Side-chain swaps in a nanobody against a RelE/ParE family toxin

Target, a type II toxin-antitoxin system RelE/ParE family toxin from Iodobacter: MRLELTQQALSDMQSHAVQYQQQAPELTERFLAELMHGFKLIESIPTAFQLIDETRRRYVVRGFPFLLLYRVDMVNEVVYLLRVYHQRQSYH

Starting nanobody, numbered sequentially rather than by an antibody scheme: QVQLQESGGGLVQPGGSLRLSCAASGSIFSDWAFGWYRQDPGKGRELVALIYNPQIPYYAGSVKGRFTISRDNAKNTVYLEMSSLKPEDTAVYYCNAADVSGGRRPPRFWGQGTQVTVSS

In silico complex, binder last:
Amino acid sequence: MRLELTQQALSDMQSHAVQYQQQAPELTERFLAELMHGFKLIESIPTAFQLIDETRRRYVVRGFPFLLLYRVDMVNEVVYLLRVYHQRQSYH
Amino acid sequence: QVQLQESGGGLVQPGGSLRLSCAASGSIFSDWAFGWYRQDPGKGRELVALIYNPQIPYYAGSVKGRFTISRDNAKNTVYLEMSSLKPEDTAVYYCNAADVSGGRRPPRFWGQGTQVTVSS
């Protein structure tokens, strides 16, 4: 199924990775690699991860305290990645 | 087996533009991540940009807004369009490919590098 990032999700990814580059640069590449691993899983098995309401699901980024918030559009066969956020944020 | 060949480096004046190319030989890589890294002598490699699929790029803060990464999966080629070049962009630029499936440490492949020099 096709994965699309919203503009907010792209901005989230960029901001968190830049913050790692400034504060813990040794983690930046691993963070990005783990995000892309999650993107691949969501594309391949979009309904495998926890529903948080009727339409939205979340994936826990492996080894990092971040979540991917997404929804599946079964009619158009598209997964929309909505946010990349820290697990202590309001979407929990 | 994957081999990566960079091209398009050179000498350019500040404010100028260059286009780097990274041709991949071997299997099709539609589900791989590609990146550009750069390295000054005596320093470690710095991540410049990554691309997972054509719609999902990442840029280091120092190059965001000036550099554009793209990929052409039909040609197995990744590009870095560089504009508004500054002397601090001077480095050897390396292409990298990684299979982001399954494992915690996916295989990574590196090119030989191409020199970019920004000098007046």

The site was mainly helical, spanning target Leu10 to Gln21 and Thr28 to Glu43, with a strand (Arg2 to Leu5) and loop residue Arg62 alongside. Initially, the binder's CDR2 lay against target Met13, Leu32, Met36 and Phe39, while CDR3 reached His37, Lys40 and Arg62. All structures and outcomes here were computed, and none was measured in a laboratory.

Trial 1. Tyr58Trp, in CDR2, yielded a binder predicted to be tighter than the starting design. The tyrosine had rested against target Gln14, Ala17 and Leu32. Tryptophan kept these and added Met13, Val18 and Thr28, suggesting that its larger ring better covered this mostly nonpolar patch. The swap was carried forward.

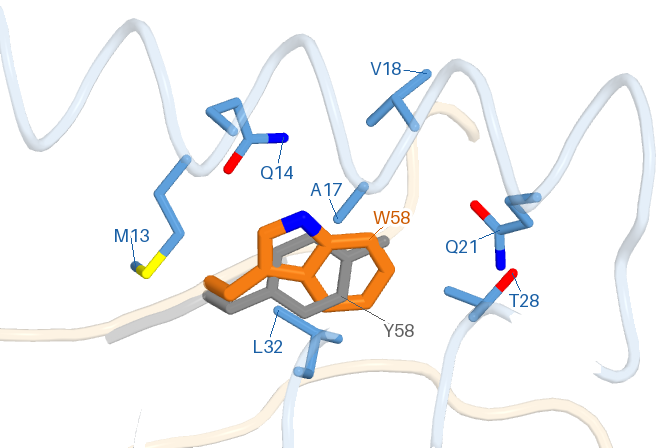
Tyr58Trp near target Met13, Val18 and Leu32, with the old side chain gray, the new one orange and target residues blue. Each close-up shows one of several predicted models, with close polar atoms joined by dashes; only those that persist from model to model count as bonds in the text.

Trial 2. With Asn53Ser and Pro57Val in CDR2, the modelled grip was about as tight as in the best design so far. Asn53 had grazed target Leu3 and Glu43, whereas serine made no lasting contact. Position 57 stayed peripheral, brushing target Met13 and Gln14 instead of Leu10 and Met13. Binder Gly103 gained a backbone hydrogen bond to target Arg62, but Asp31 and Trp58 lost packing against target Lys40 and Met13, respectively. Neither swap was kept.

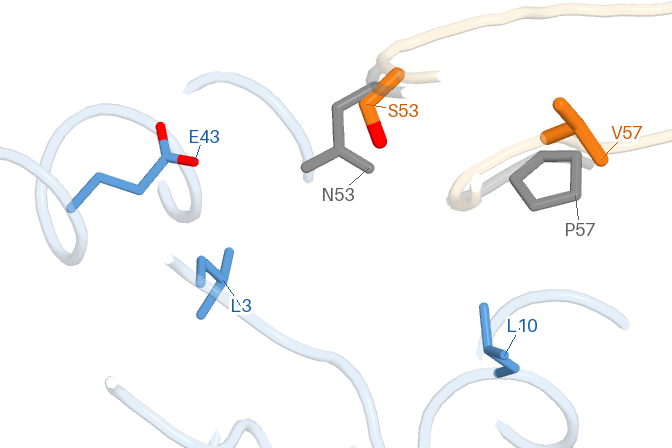
Pro57Val and Asn53Ser, with target Leu3, Leu10 and Glu43.

Trial 3. Predicted binding after Trp58Asn was far weaker, and the variant could not be placed reliably on the target. A small polar amide probably could not replace the ring's broad cover of target Met13, Val18 and Leu32. Trp58 stayed.

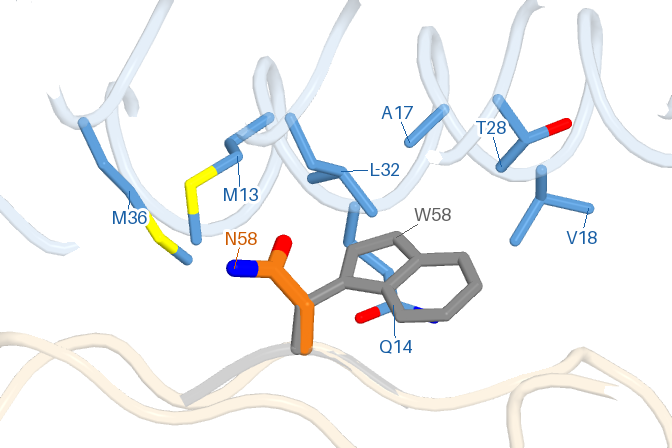
Trp58Asn laid onto the earlier design's pose, with target Met13, Val18 and Leu32.

Trial 4. Trp58Phe with Ser101Ile, in CDR3, gave a looser predicted binder. Phenylalanine retained target Gln14, Ala17 and Leu32 but lost Met13, Val18 and Thr28, while isoleucine lay against target Lys40 as serine had. The smaller ring was the likelier cause, although the swaps were not separated. Both were dropped.

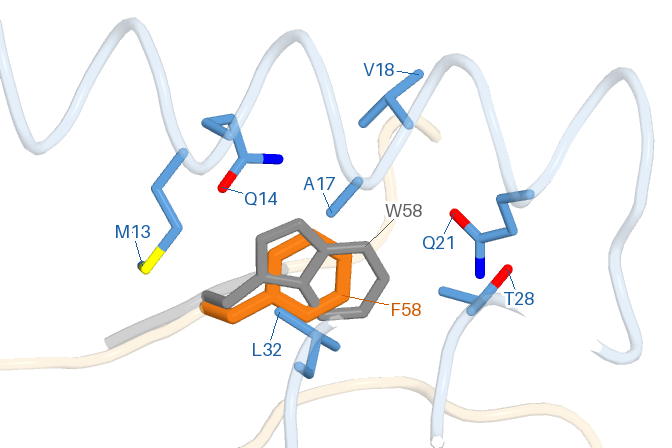
Trp58Phe, with target Gln14, Ala17 and Leu32.

Trial 5. Once Trp58Tyr and Ser101Glu were made, the binder was expected to grip more loosely. Tyrosine returned to its narrower footprint, already disfavored in trial 1. Glutamate only skimmed target His37, Lys40 and Arg62, forming no salt bridge despite the nearby positive charges. Its own effect was unclear, and neither swap was retained.

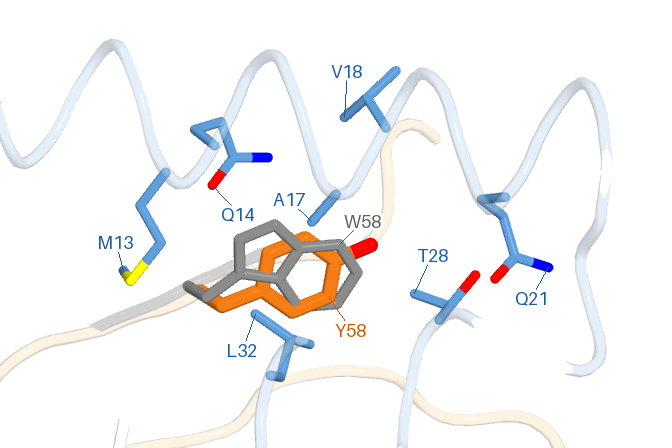
Trp58Tyr, with target Gln14, Ala17 and Leu32.

Trial 6. Computed binding after Tyr52His and Ser101Ile was far weaker, with no dependable binding arrangement. In CDR2, Tyr52 had lain against target Met36, Phe39 and Lys40 and hydrogen-bonded to Glu43, a combination the shorter, more polar histidine might not reproduce. Ile101 had been accommodated in trial 4, which pointed toward position 52 without proving it. Both swaps were discarded.

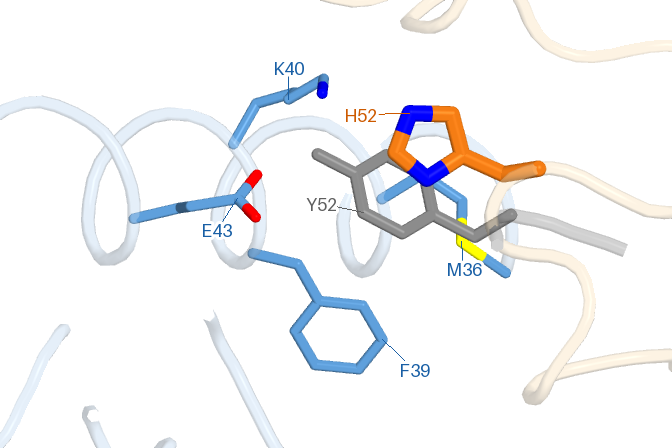
Tyr52His, with target Met36, Phe39, Lys40 and Glu43.

Trial 7. Arg104Ser, in CDR3, produced a tighter binder in the prediction. Arginine had held no persistent contact, whereas serine settled against target Glu34 and hydrogen-bonded to it through both backbone and side chain. A small hydroxyl-bearing residue apparently let the loop approach this acid closely. The swap joined Trp58 in the best design so far.

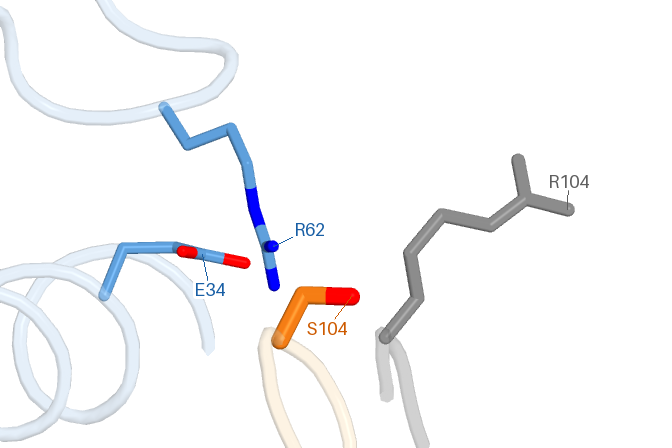
Arg104Ser, with target Glu34 and Arg62.

Trial 8. With Tyr59Arg in CDR2, the modelled grip was looser. The backbone hydrogen bond to target Gln14 survived, but binder Lys64 lost its contact with that residue. The tyrosine may have helped position the neighboring framework, and it was retained.

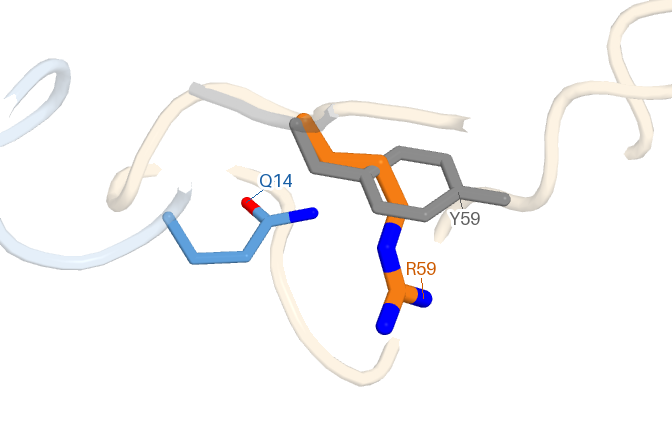
Tyr59Arg, with target Gln14.

Trial 9. Predicted binding after Gln55Leu and Tyr59Gln, both in CDR2, was far weaker, and no trustworthy complex emerged. Gln55 had only brushed target Leu10, while Tyr59 had made a backbone hydrogen bond to target Gln14. A supporting role for the tyrosine ring would fit trial 8, but either swap could have been responsible. Neither was kept.

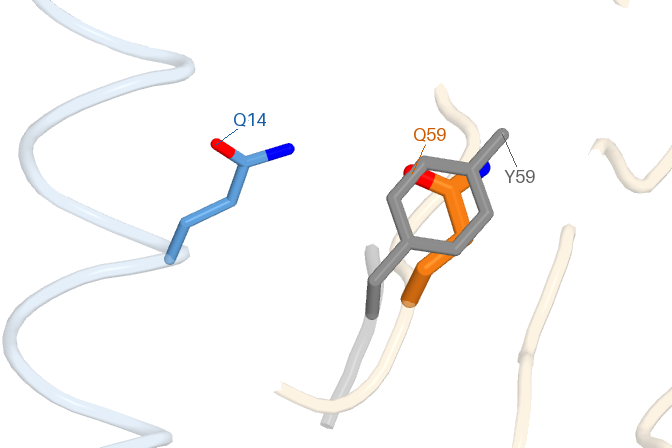
Tyr59Gln, with target Gln14.

Trial 10. Ser104Ile yielded a binder computed to be looser. Isoleucine leaned on target Arg30 and gave up serine's packing and hydrogen bonds with Glu34, as might be expected of a bulkier side chain lacking a hydroxyl. A new hydrogen bond from binder Ser101 to target Lys40 evidently did not compensate. Ser104 stayed.

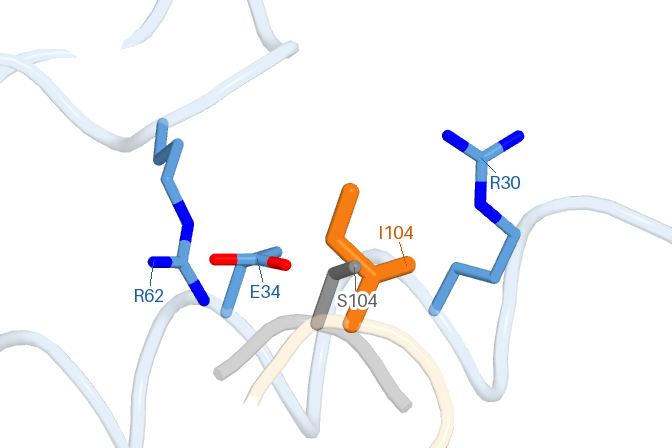
Ser104Ile, with target Arg30, Glu34 and Arg62.

Trial 11. Once Arg105Asn was made in CDR3, the expected grip matched that of the best design so far. Asparagine removed a positive charge near target Arg30 but found no stable partner, suggesting that the repulsion had cost little. The swap was not adopted.

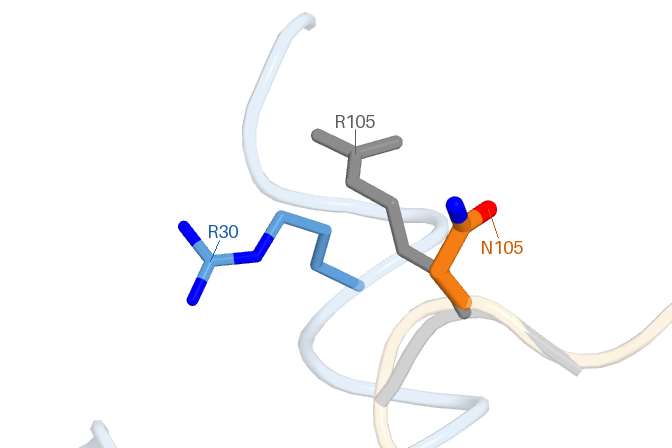
Arg105Asn, with target Arg30.

Trial 12. Modelled binding after Gln55Arg and Gly102Tyr was stronger. Position 55 exchanged a glancing contact with target Leu10 for a place near the like-charged Arg2. In CDR3, Tyr102 just reached target His37, where glycine had made no lasting contact. These contacts did not explain the gain, and neither swap could be credited alone. Both were carried forward.

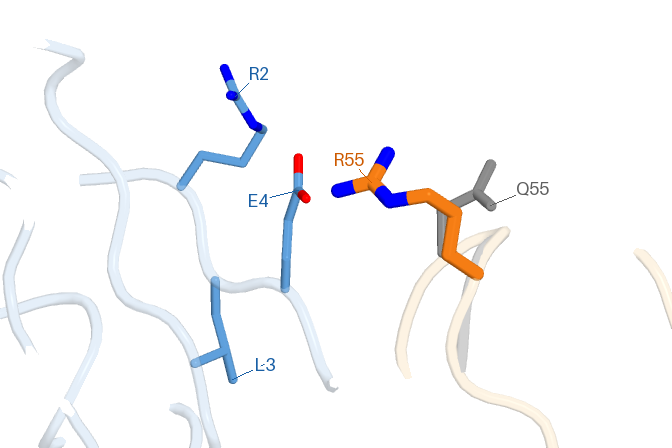
Gln55Arg, with target Arg2, Leu3 and Glu4.

Trial 13. Ile56Leu, in CDR2, gave a far looser predicted binder that could not be positioned with confidence. Isoleucine had nestled against target Leu5 and Met13. Since leucine is similar in size and hydrophobicity, branching probably mattered, either for fit or for loop shape. Ile56 stayed.

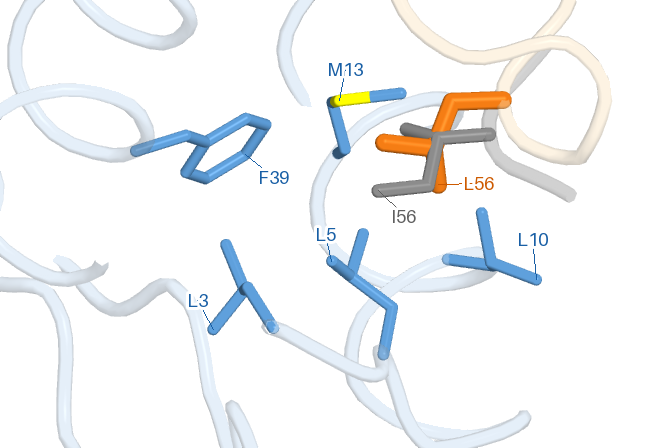
Ile56Leu, with target Leu5, Met13 and Phe39.

Trial 14. With Ala33Gly in CDR1 and Gly103Val in CDR3, the computed grip was far looser. Position 33 still only grazed target Met36. Gly103 had skimmed target Ala33, Glu34, His37 and Arg62, whereas valine pressed against Arg62. Binder Ser101 lost its backbone hydrogen bond to target His37, and Ser104 lost its hydrogen bonds to Glu34. New contacts from binder Arg55 to the backbone of target Leu3, and from Ile56 to target Phe39, did not offset this. Valine may have distorted CDR3, though it was not tested alone. Both swaps were dropped.

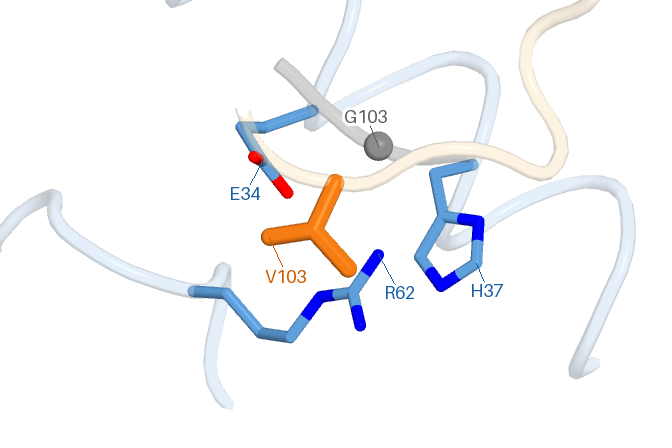
Gly103Val, with target Glu34, His37 and Arg62.

Trial 15. Predicted binding after Arg55Phe was far weaker. Phenylalanine removed the like-charge pairing with target Arg2 but merely brushed Leu10, while binder Tyr52 and Ser101 lost packing against target Glu43 and Lys40, respectively. The ring found little to bury and may have shifted the binder. Arg55 was retained.

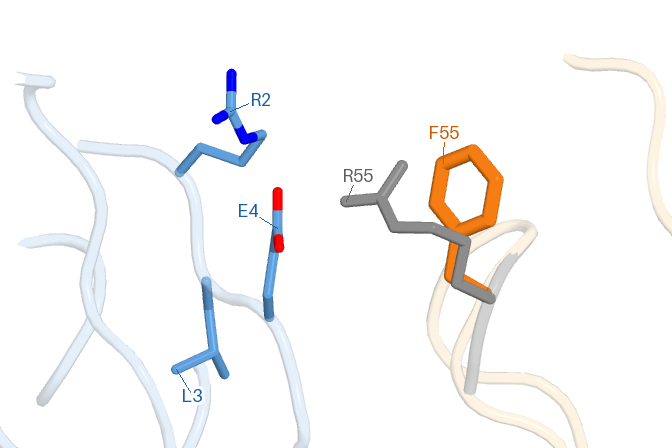
Arg55Phe, with target Arg2, Leu3 and Glu4.

Trial 16. Trp58Leu yielded a far looser binder in the prediction. Leucine kept target Met13 and Leu32 but lost Ala17, Val18, Thr28 and Gln14, including tryptophan's hydrogen bond to the Gln14 backbone. Binder Ile56 and Ser101 also lost packing against target Met13 and Lys40, respectively. Hydrophobicity without the broad ring appeared insufficient, and Trp58 stayed.

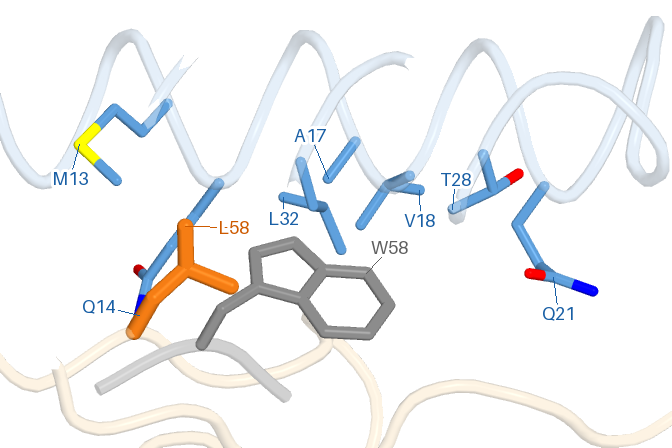
Trp58Leu, with target Met13, Gln14, Val18 and Leu32.

The best design overall came from trial 12 and carried Gln55Arg, Tyr58Trp, Gly102Tyr and Arg104Ser. It had a confidently modelled interface and was predicted to bind far more tightly than the starting design.

Final sequence: QVQLQESGGGLVQPGGSLRLSCAASGSIFSDWAFGWYRQDPGKGRELVALIYNPRIPWYAGSVKGRFTISRDNAKNTVYLEMSSLKPEDTAVYYCNAADVSYGSRPPRFWGQGTQVTVSS

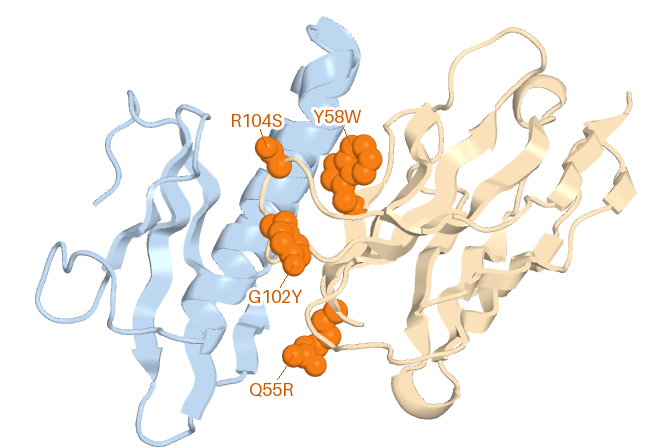
The final complex, with the target pale blue, the binder pale orange and side chains that differ from the start as orange spheres.

For this target, the predictions favored a CDR2 that covered the nonpolar surface closely. That meant tryptophan at binder position 58 across the patch around target Met13, Val18 and Leu32, isoleucine at 56 against target Leu5 and Met13, and tyrosine at 59 beside target Gln14. Less certainly, they favored tyrosine at 52, spanning target Met36, Phe39 and Glu43. In CDR3 they favored a small hydrogen-bonding residue at 104 for target Glu34, and probably glycine at 103. Binder Arg55 and Tyr102 were favored as a pair, for unresolved reasons. Binder Asp31, Tyr37, Leu50 and Val100 also contacted the target but were never varied. The predictions argued against smaller side chains at 58, leucine at 56, phenylalanine at 55, replacing Tyr59, and bulky residues at 104.